Interviewer: A lone tyrosine stands among the charged and aliphatic side chains of a helical site on our target, phosphoribosyl-ATP pyrophosphatase from Sulfolobus acidocaldarius. The target sequence is: MSDNVIDKLYSIILDRMKTMKEGSYTVELIKRGKHYVAQKVGEESTEAIIASLVESQQRFVEEVSDLIYHLLVLMALENVTPQDVYKELERRMKK

The starting design is a 94-residue minibinder: GAAQKQAIREAVARSAKLARRALRENKDDPKIQAGMTFMMQELAGLLIKAAASDSIAEMRRSAEGAFGRMKSEHPDFADYFERHERELMKLFEQ

Here is the predicted structure of the unmutated complex.
Amino acid sequence: MSDNVIDKLYSIILDRMKTMKEGSYTVELIKRGKHYVAQKVGEESTEAIIASLVESQQRFVEEVSDLIYHLLVLMALENVTPQDVYKELERRMKK
Amino acid sequence: GAAQKQAIREAVARSAKLARRALRENKDDPKIQAGMTFMMQELAGLLIKAAASDSIAEMRRSAEGAFGRMKSEHPDFADYFERHERELMKLFEQ
Repeated sequence: MSDNVIDKLYSIILDRMKTMKEGSYTVELIKRGKHYVAQKVGEESTEAIIASLVESQQRFVEEVSDLIYHLLVLMALENVTPQDVYKELERRMKK
Repeated sequence: GAAQKQAIREAVARSAKLARRALRENKDDPKIQAGMTFMMQELAGLLIKAAASDSIAEMRRSAEGAFGRMKSEHPDFADYFERHERELMKLFEQ
């Protein structure tokens, strides 16, 4: 049994997509659609770059977390699972 | 030298903080969202170049290019971009 935080967060995102619970930020992202979530991914990556190069480790952790979260939402909209990504990363580790 | 590069990085950080505040405070203004997002992207690029090179002359050229693109792509904010540019360019005169 995996207690992987990425897998748990992805499962929460899928549950929000199924239930469409009002007041959920995830649901607001889903309602706005894939183009908006893609925009958020770009924005969070820019923030992570700035945090890394000129701000602080704490700011970097925050922005990397935001980036991972929005990537997971975009992956859900693309029907891509964390397992698909793990397989590809494991393939690259053999080099 | 090292002090000049650090001052340049700090000026870029200040510009990024102000652009971030503008984005946060004006979520419903599409021109501000587009213009300040573009500015943030250009500032991140400058920080990357500054981290990769010790050349002050190359950094100056990159800054000139970045602000040139900002003003060309988002002319409604040209005066705003010009104020940030002036602050930064003073640091290359040392």

What are we comparing its variants on?

Designer: Structures and binding changes alike are computed predictions, not measurements. Each variant is built on the running best and judged against it.

Interviewer: Does Q41F improve binding to the target?

Designer: No, it makes predicted binding worse. Q41, on the binder's second helix, only grazes the target's T46, and with phenylalanine the complex has no reliable modelled arrangement. The ring may be too bulky here, though so faint a contact explains little. Q41 stays.

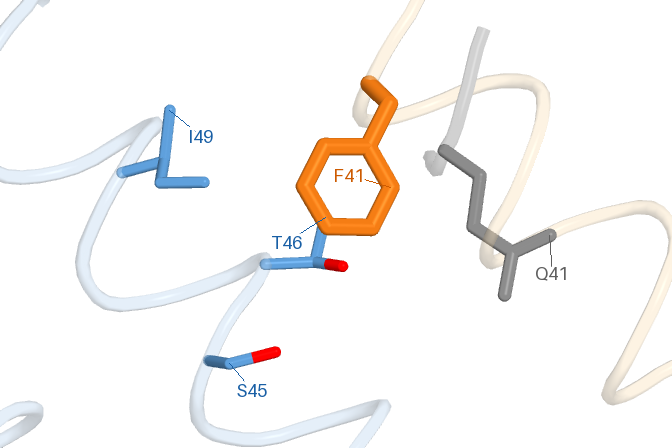
Q41F is shown beside the target's S45, T46 and I49, with the old side chain gray, the new one orange and target residues blue. Dashes in these pictures mark polar contacts in a single prediction; only those that persist from model to model count as bonds in the text.

Interviewer: Does the R20I variant bind more tightly or more loosely than the start?

Designer: More tightly, as modelled. R20, on the binder's first helix, forms salt bridges with the target's E47 and E55 but sits near its positively charged R59. Isoleucine lies against the target's T46 and E47, and the binder shifts. Its K17 takes over both salt bridges and meets the target's I50, which binder residues A16, M40 and A44 leave. The gain may come from adding nonpolar contact while preserving the charge pairing. R20I is carried forward.

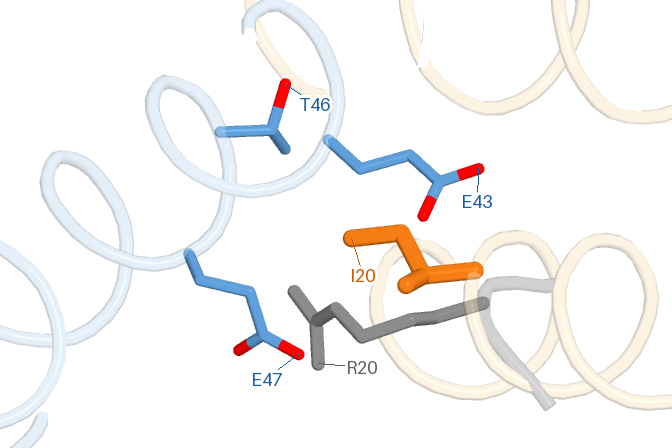
R20I is shown with the target's E43, T46 and E47, the old binder overlaid on the new pose.

Interviewer: Can R9M out-bind the running best?

Designer: Yes, it is predicted to. Arginine at this first-helix position hardly reaches the target's V54, whereas methionine settles against it. A flexible, uncharged side chain is probably a better partner for valine's methyl groups. R9M is kept.

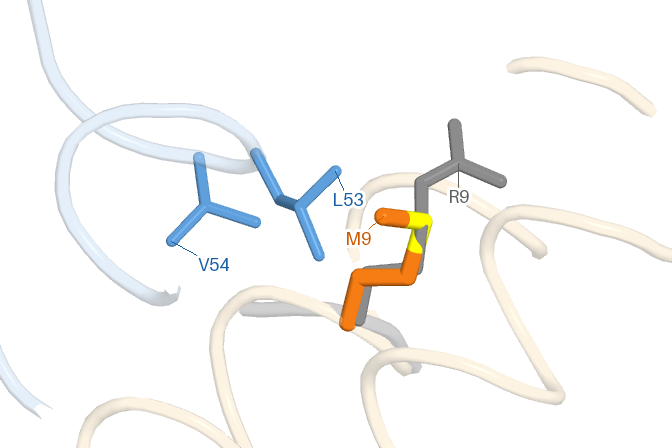
R9M is shown near the target's L53 and V54.

Interviewer: Does K27P improve binding?

Designer: No, its computed effect is roughly neutral. K27, in a binder loop, rests on the target's R32 and Y36 and pairs with its E28. Proline keeps the packing without the salt bridge, which suggests the bridge is dispensable. Elsewhere, binder I20 reaches the target's E43, and the hydrogen bond to the target's Q39 passes from binder Q33 to T37. The running best is unchanged.

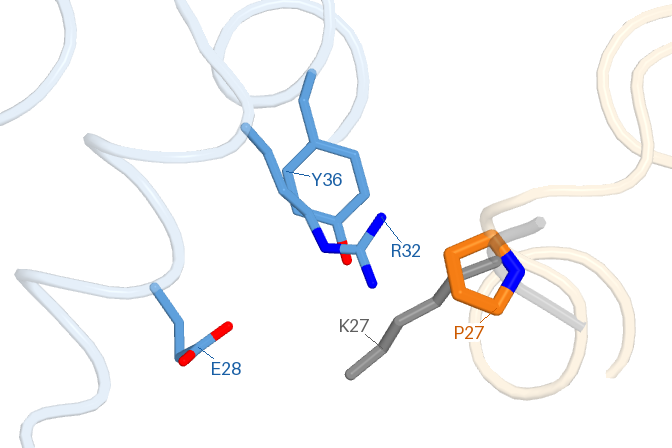
K27P is shown with the target's E28, R32 and Y36.

Interviewer: Is binding tighter or looser with A51S?

Designer: Neither; it is expected to bind about as well. Alanine and serine are both small, and either fits against the target's L53 from the second helix. Binder T37 again replaces Q33 as the partner of the target's Q39. The variant is set aside.

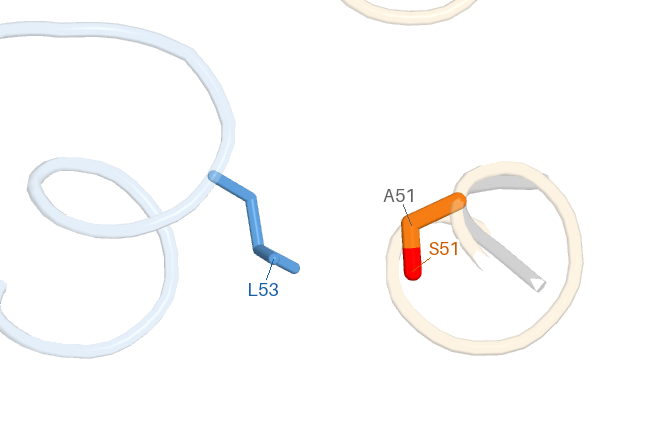
A51S is shown beside the target's L53.

Interviewer: Can I20V beat the running best?

Designer: No, it falls short in the prediction. Isoleucine covers the target's T46 and E47, while valine contacts its E43 instead, and the same hydrogen bond swap occurs. Valine is one carbon smaller, so I infer that this position needs reach as well as nonpolar character. I20 stays.

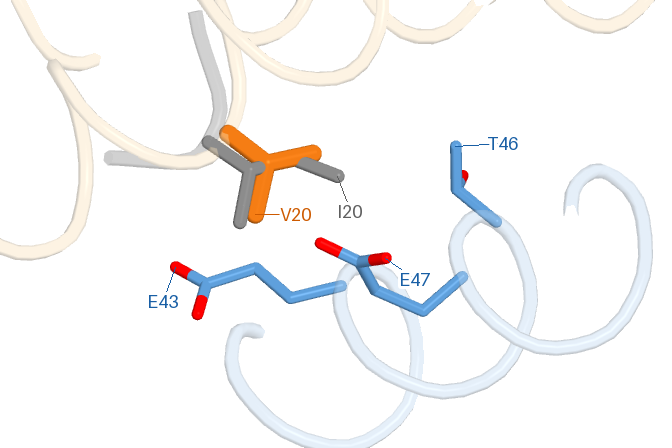
I20V is shown with the target's E43, T46 and E47.

Interviewer: Does I48Y improve binding?

Designer: No, modelled binding gets worse. I48, on the binder's second helix, sits against the target's I49. Tyrosine gives that up and merely brushes the target's L53. Its long, flat ring apparently cannot reproduce the fit between two isoleucines, so I48 remains.

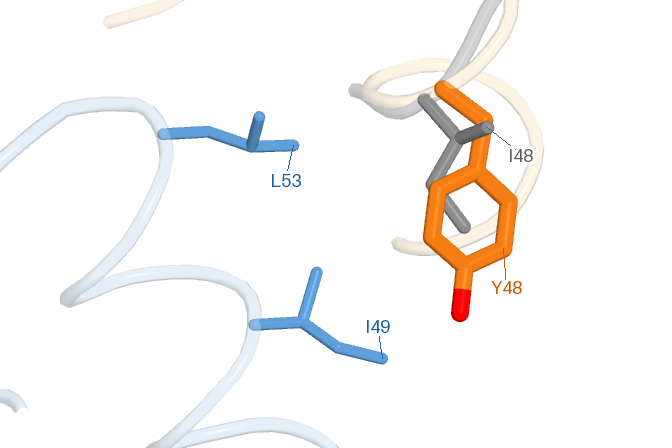
I48Y is shown near the target's I49 and L53.

Interviewer: Does E10F tighten or loosen binding?

Designer: Neither, by the prediction. Glutamate at this first-helix position only skims the target's V54. Phenylalanine makes fuller contact with it, while binder K27 loses its salt bridge to the target's E28. An added hydrophobic contact need not bring a net gain, and E10 stays.

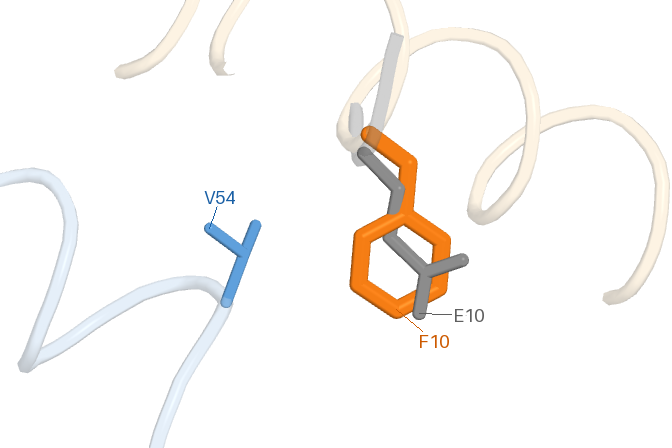
E10F is shown beside the target's V54.

Interviewer: Can R24N out-bind the running best?

Designer: No, the computed result is a tie. R24, on the binder's first helix, forms salt bridges with the target's E43, E44 and E47, but lies close to its K40. Asparagine loses the bridges and hydrogen-bonds to that lysine. Trading repulsion for a hydrogen bond may offset the lost attraction. R24 is retained.

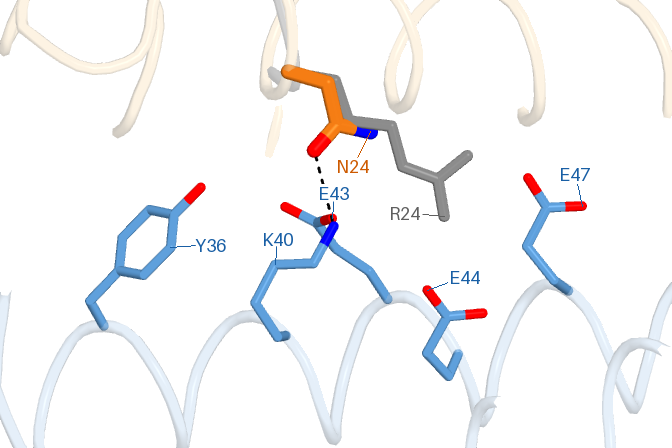
R24N is shown with the target's Y36, K40, E43, E44 and E47.

Interviewer: Does L23T improve binding?

Designer: No, it is predicted to be about neutral. This first-helix leucine leans on the target's E43, and threonine hydrogen-bonds to the same residue. Glutamate offers both a carbon stem and a polar tip, which may be why either serves. Binder I20 also picks up contact with that glutamate, but the running best keeps L23.

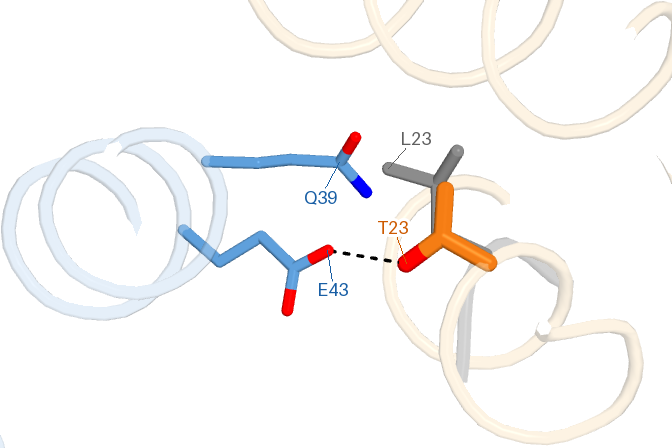
L23T is shown near the target's Q39 and E43.

Interviewer: Does the K17I variant bind more tightly or more loosely?

Designer: More loosely, as modelled. Isoleucine preserves the lysine's contact with the target's I50 and removes a positive charge near its R59, but forfeits the salt bridges to its E47 and E55. Those attractions seem to outweigh the repulsion, and K17 stays.

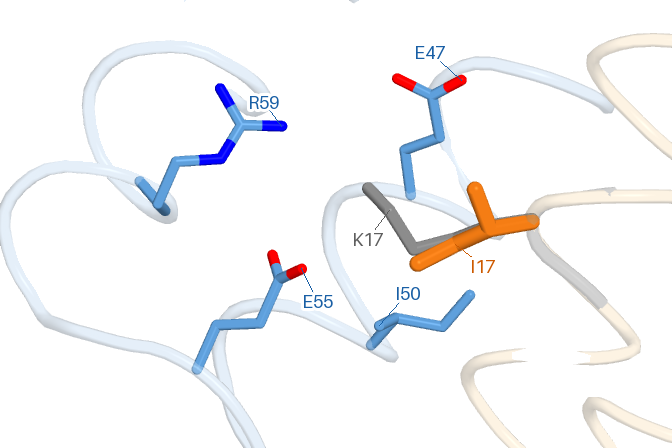
K17I is shown with the target's E47, I50, E55 and R59.

Interviewer: Can K17Y/K27L beat the running best?

Designer: No, it is predicted to fall far short. Tyrosine lies across the target's E47, I50 and E55 and hydrogen-bonds to the last, but cannot form salt bridges. Leucine stays on the target's R32 and Y36 without the bridge to its E28, and binder Q33 loses its hydrogen bond to the target's Q39. K17I makes the lost charge at position 17 a plausible cause, though neither mutation is isolated here. Both are dropped.

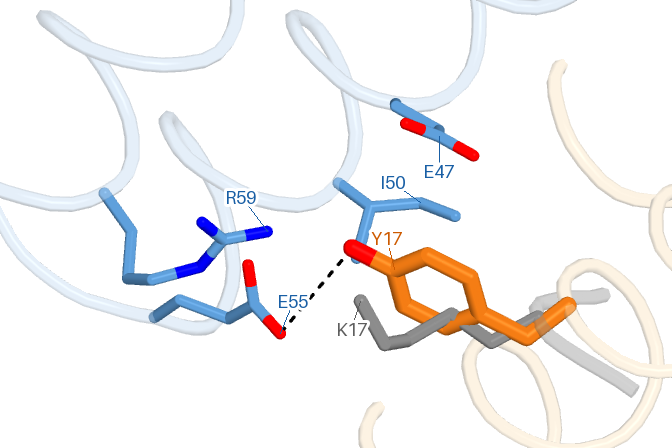
K17Y is shown with the target's E47, I50, E55 and R59.

Interviewer: Does A13G/K27P/A51S improve binding?

Designer: Yes, predicted binding improves. On the first helix, glycine loses most of alanine's contact with the target's I50. Proline holds on to the target's R32 but not its Y36 or E28, and serine still meets its L53. Binder K17 now also presses against the target's E55, and T37 replaces Q33 in bonding to the target's Q39. K27P and A51S are each neutral alone, and these contacts do not clearly explain the combined gain. All three go forward.

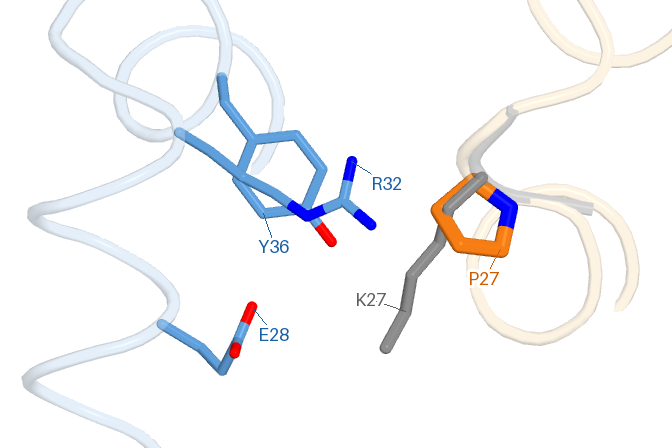
K27P is shown beside the target's E28, R32 and Y36.

Interviewer: Is binding tighter or looser with I20L/S55D?

Designer: Tighter, by the prediction. Leucine keeps isoleucine's contacts with the target's T46 and E47 and extends to its E43. Binder position 55, in a loop, has no lasting target contact as either serine or aspartate. Meanwhile, binder R24 loses its bridges to the target's E43 and E44, and binder M40 leaves the target's T46. Leucine's wider coverage could help, but an indirect effect of aspartate is also possible. Both are kept.

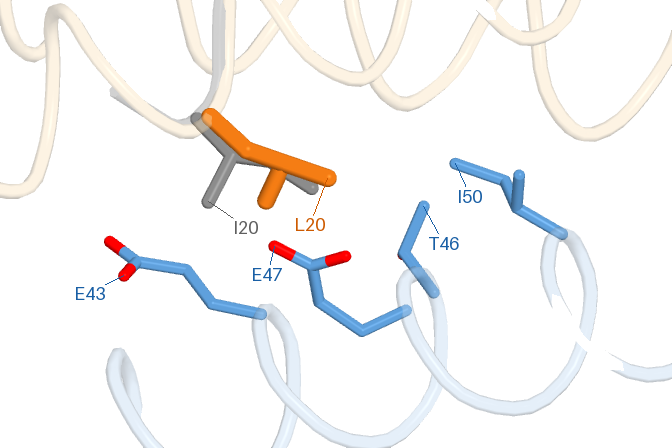
I20L is shown with the target's E43, T46, E47 and I50.

Interviewer: Can Q33I out-bind the running best?

Designer: No, its computed binding is far worse. Q33, on the binder's second helix, makes only glancing contact with the target's Q39 at this point, yet with isoleucine the binder cannot be placed with confidence. The contacts do not account for so large an effect. Q33 stays.

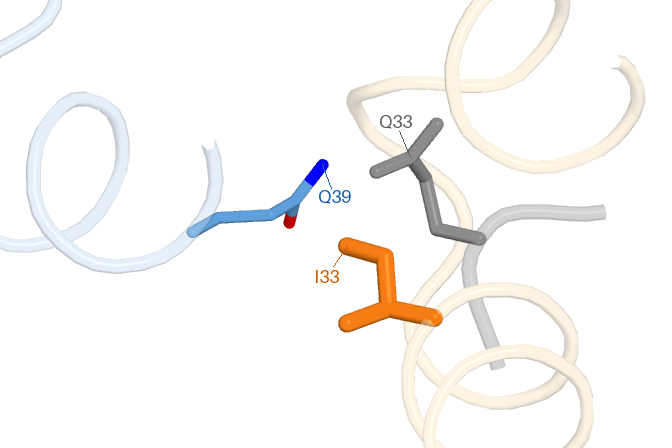
Q33I is shown beside the target's Q39.

Interviewer: Does G13A improve binding?

Designer: Yes, it is expected to. Glycine scarcely meets the target's I50 and V54, while the restored alanine sits against that valine, although binder L47 loses contact with it. The methyl group may fill a small gap, and alanine generally stabilizes a helix better than glycine. A mutation that arrives in a favorable combination is therefore worth testing separately. G13A is kept.

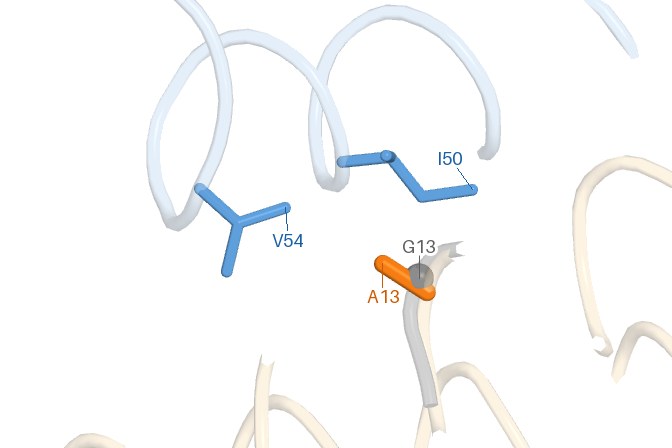
G13A is shown near the target's I50 and V54.

Interviewer: Does M40T tighten or loosen binding?

Designer: It loosens predicted binding. In the running best, M40 stretches from the binder's second helix across the target's E43 and T46. Threonine retains only a faint touch on the latter. It is probably too short, and its branching near the backbone suits a helix less well. M40 stays.

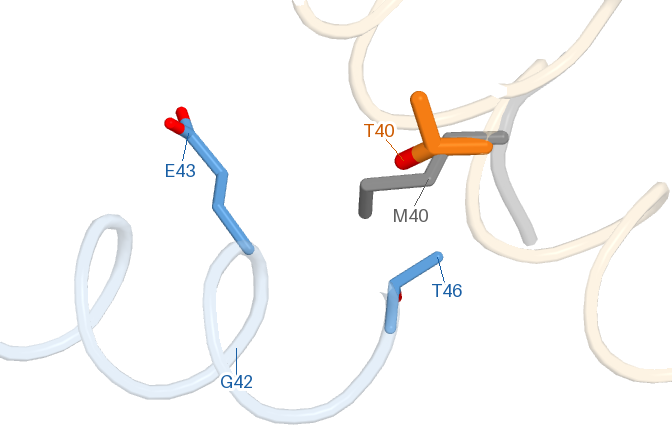
M40T is shown with the target's G42, E43 and T46.

Interviewer: Which design is best overall?

Designer: The one carrying R9M/R20L/K27P/A51S/S55D. Its predicted binding is far better than the start's, and its interface is modelled with confidence. Its sequence is: GAAQKQAIMEAVARSAKLALRALRENPDDPKIQAGMTFMMQELAGLLIKASASDDIAEMRRSAEGAFGRMKSEHPDFADYFERHERELMKLFEQ

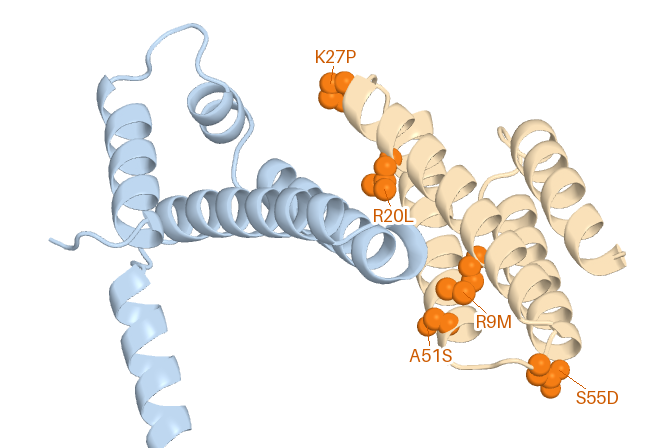
The whole final complex is shown with the target pale blue, the binder pale orange and side chains that differ from the start as orange spheres.

Interviewer: What does this target want from a binder?

Designer: The predictions favor well-fitted nonpolar side chains along its helical face. Binder M9 and A13 cover the target's V54, binder I48 meets its I49, and binder L47, never varied here, rests on its I50 and L53. Binder L20 and M40 reach over the target's E43 and T46. Amid that packing, the predictions favor a positive charge at binder position 17, where lysine pairs with the target's E47 and E55.

Farther along, binder T37 hydrogen-bonds to the target's Q39, binder P27 lies on its R32 and Y36, and binder D28 pairs with that arginine. Binder positions 10, 23, 24, 27 and 51 tolerate the single mutations tried.

The predictions argue against arginine at binder position 20, shortening the side chains at 13, 20 or 40, removing the charge at 17, putting aromatic rings at 41 or 48, and placing isoleucine at 33. Even a residue with little visible contact, such as the binder's Q33 or Q41, can be costly to replace.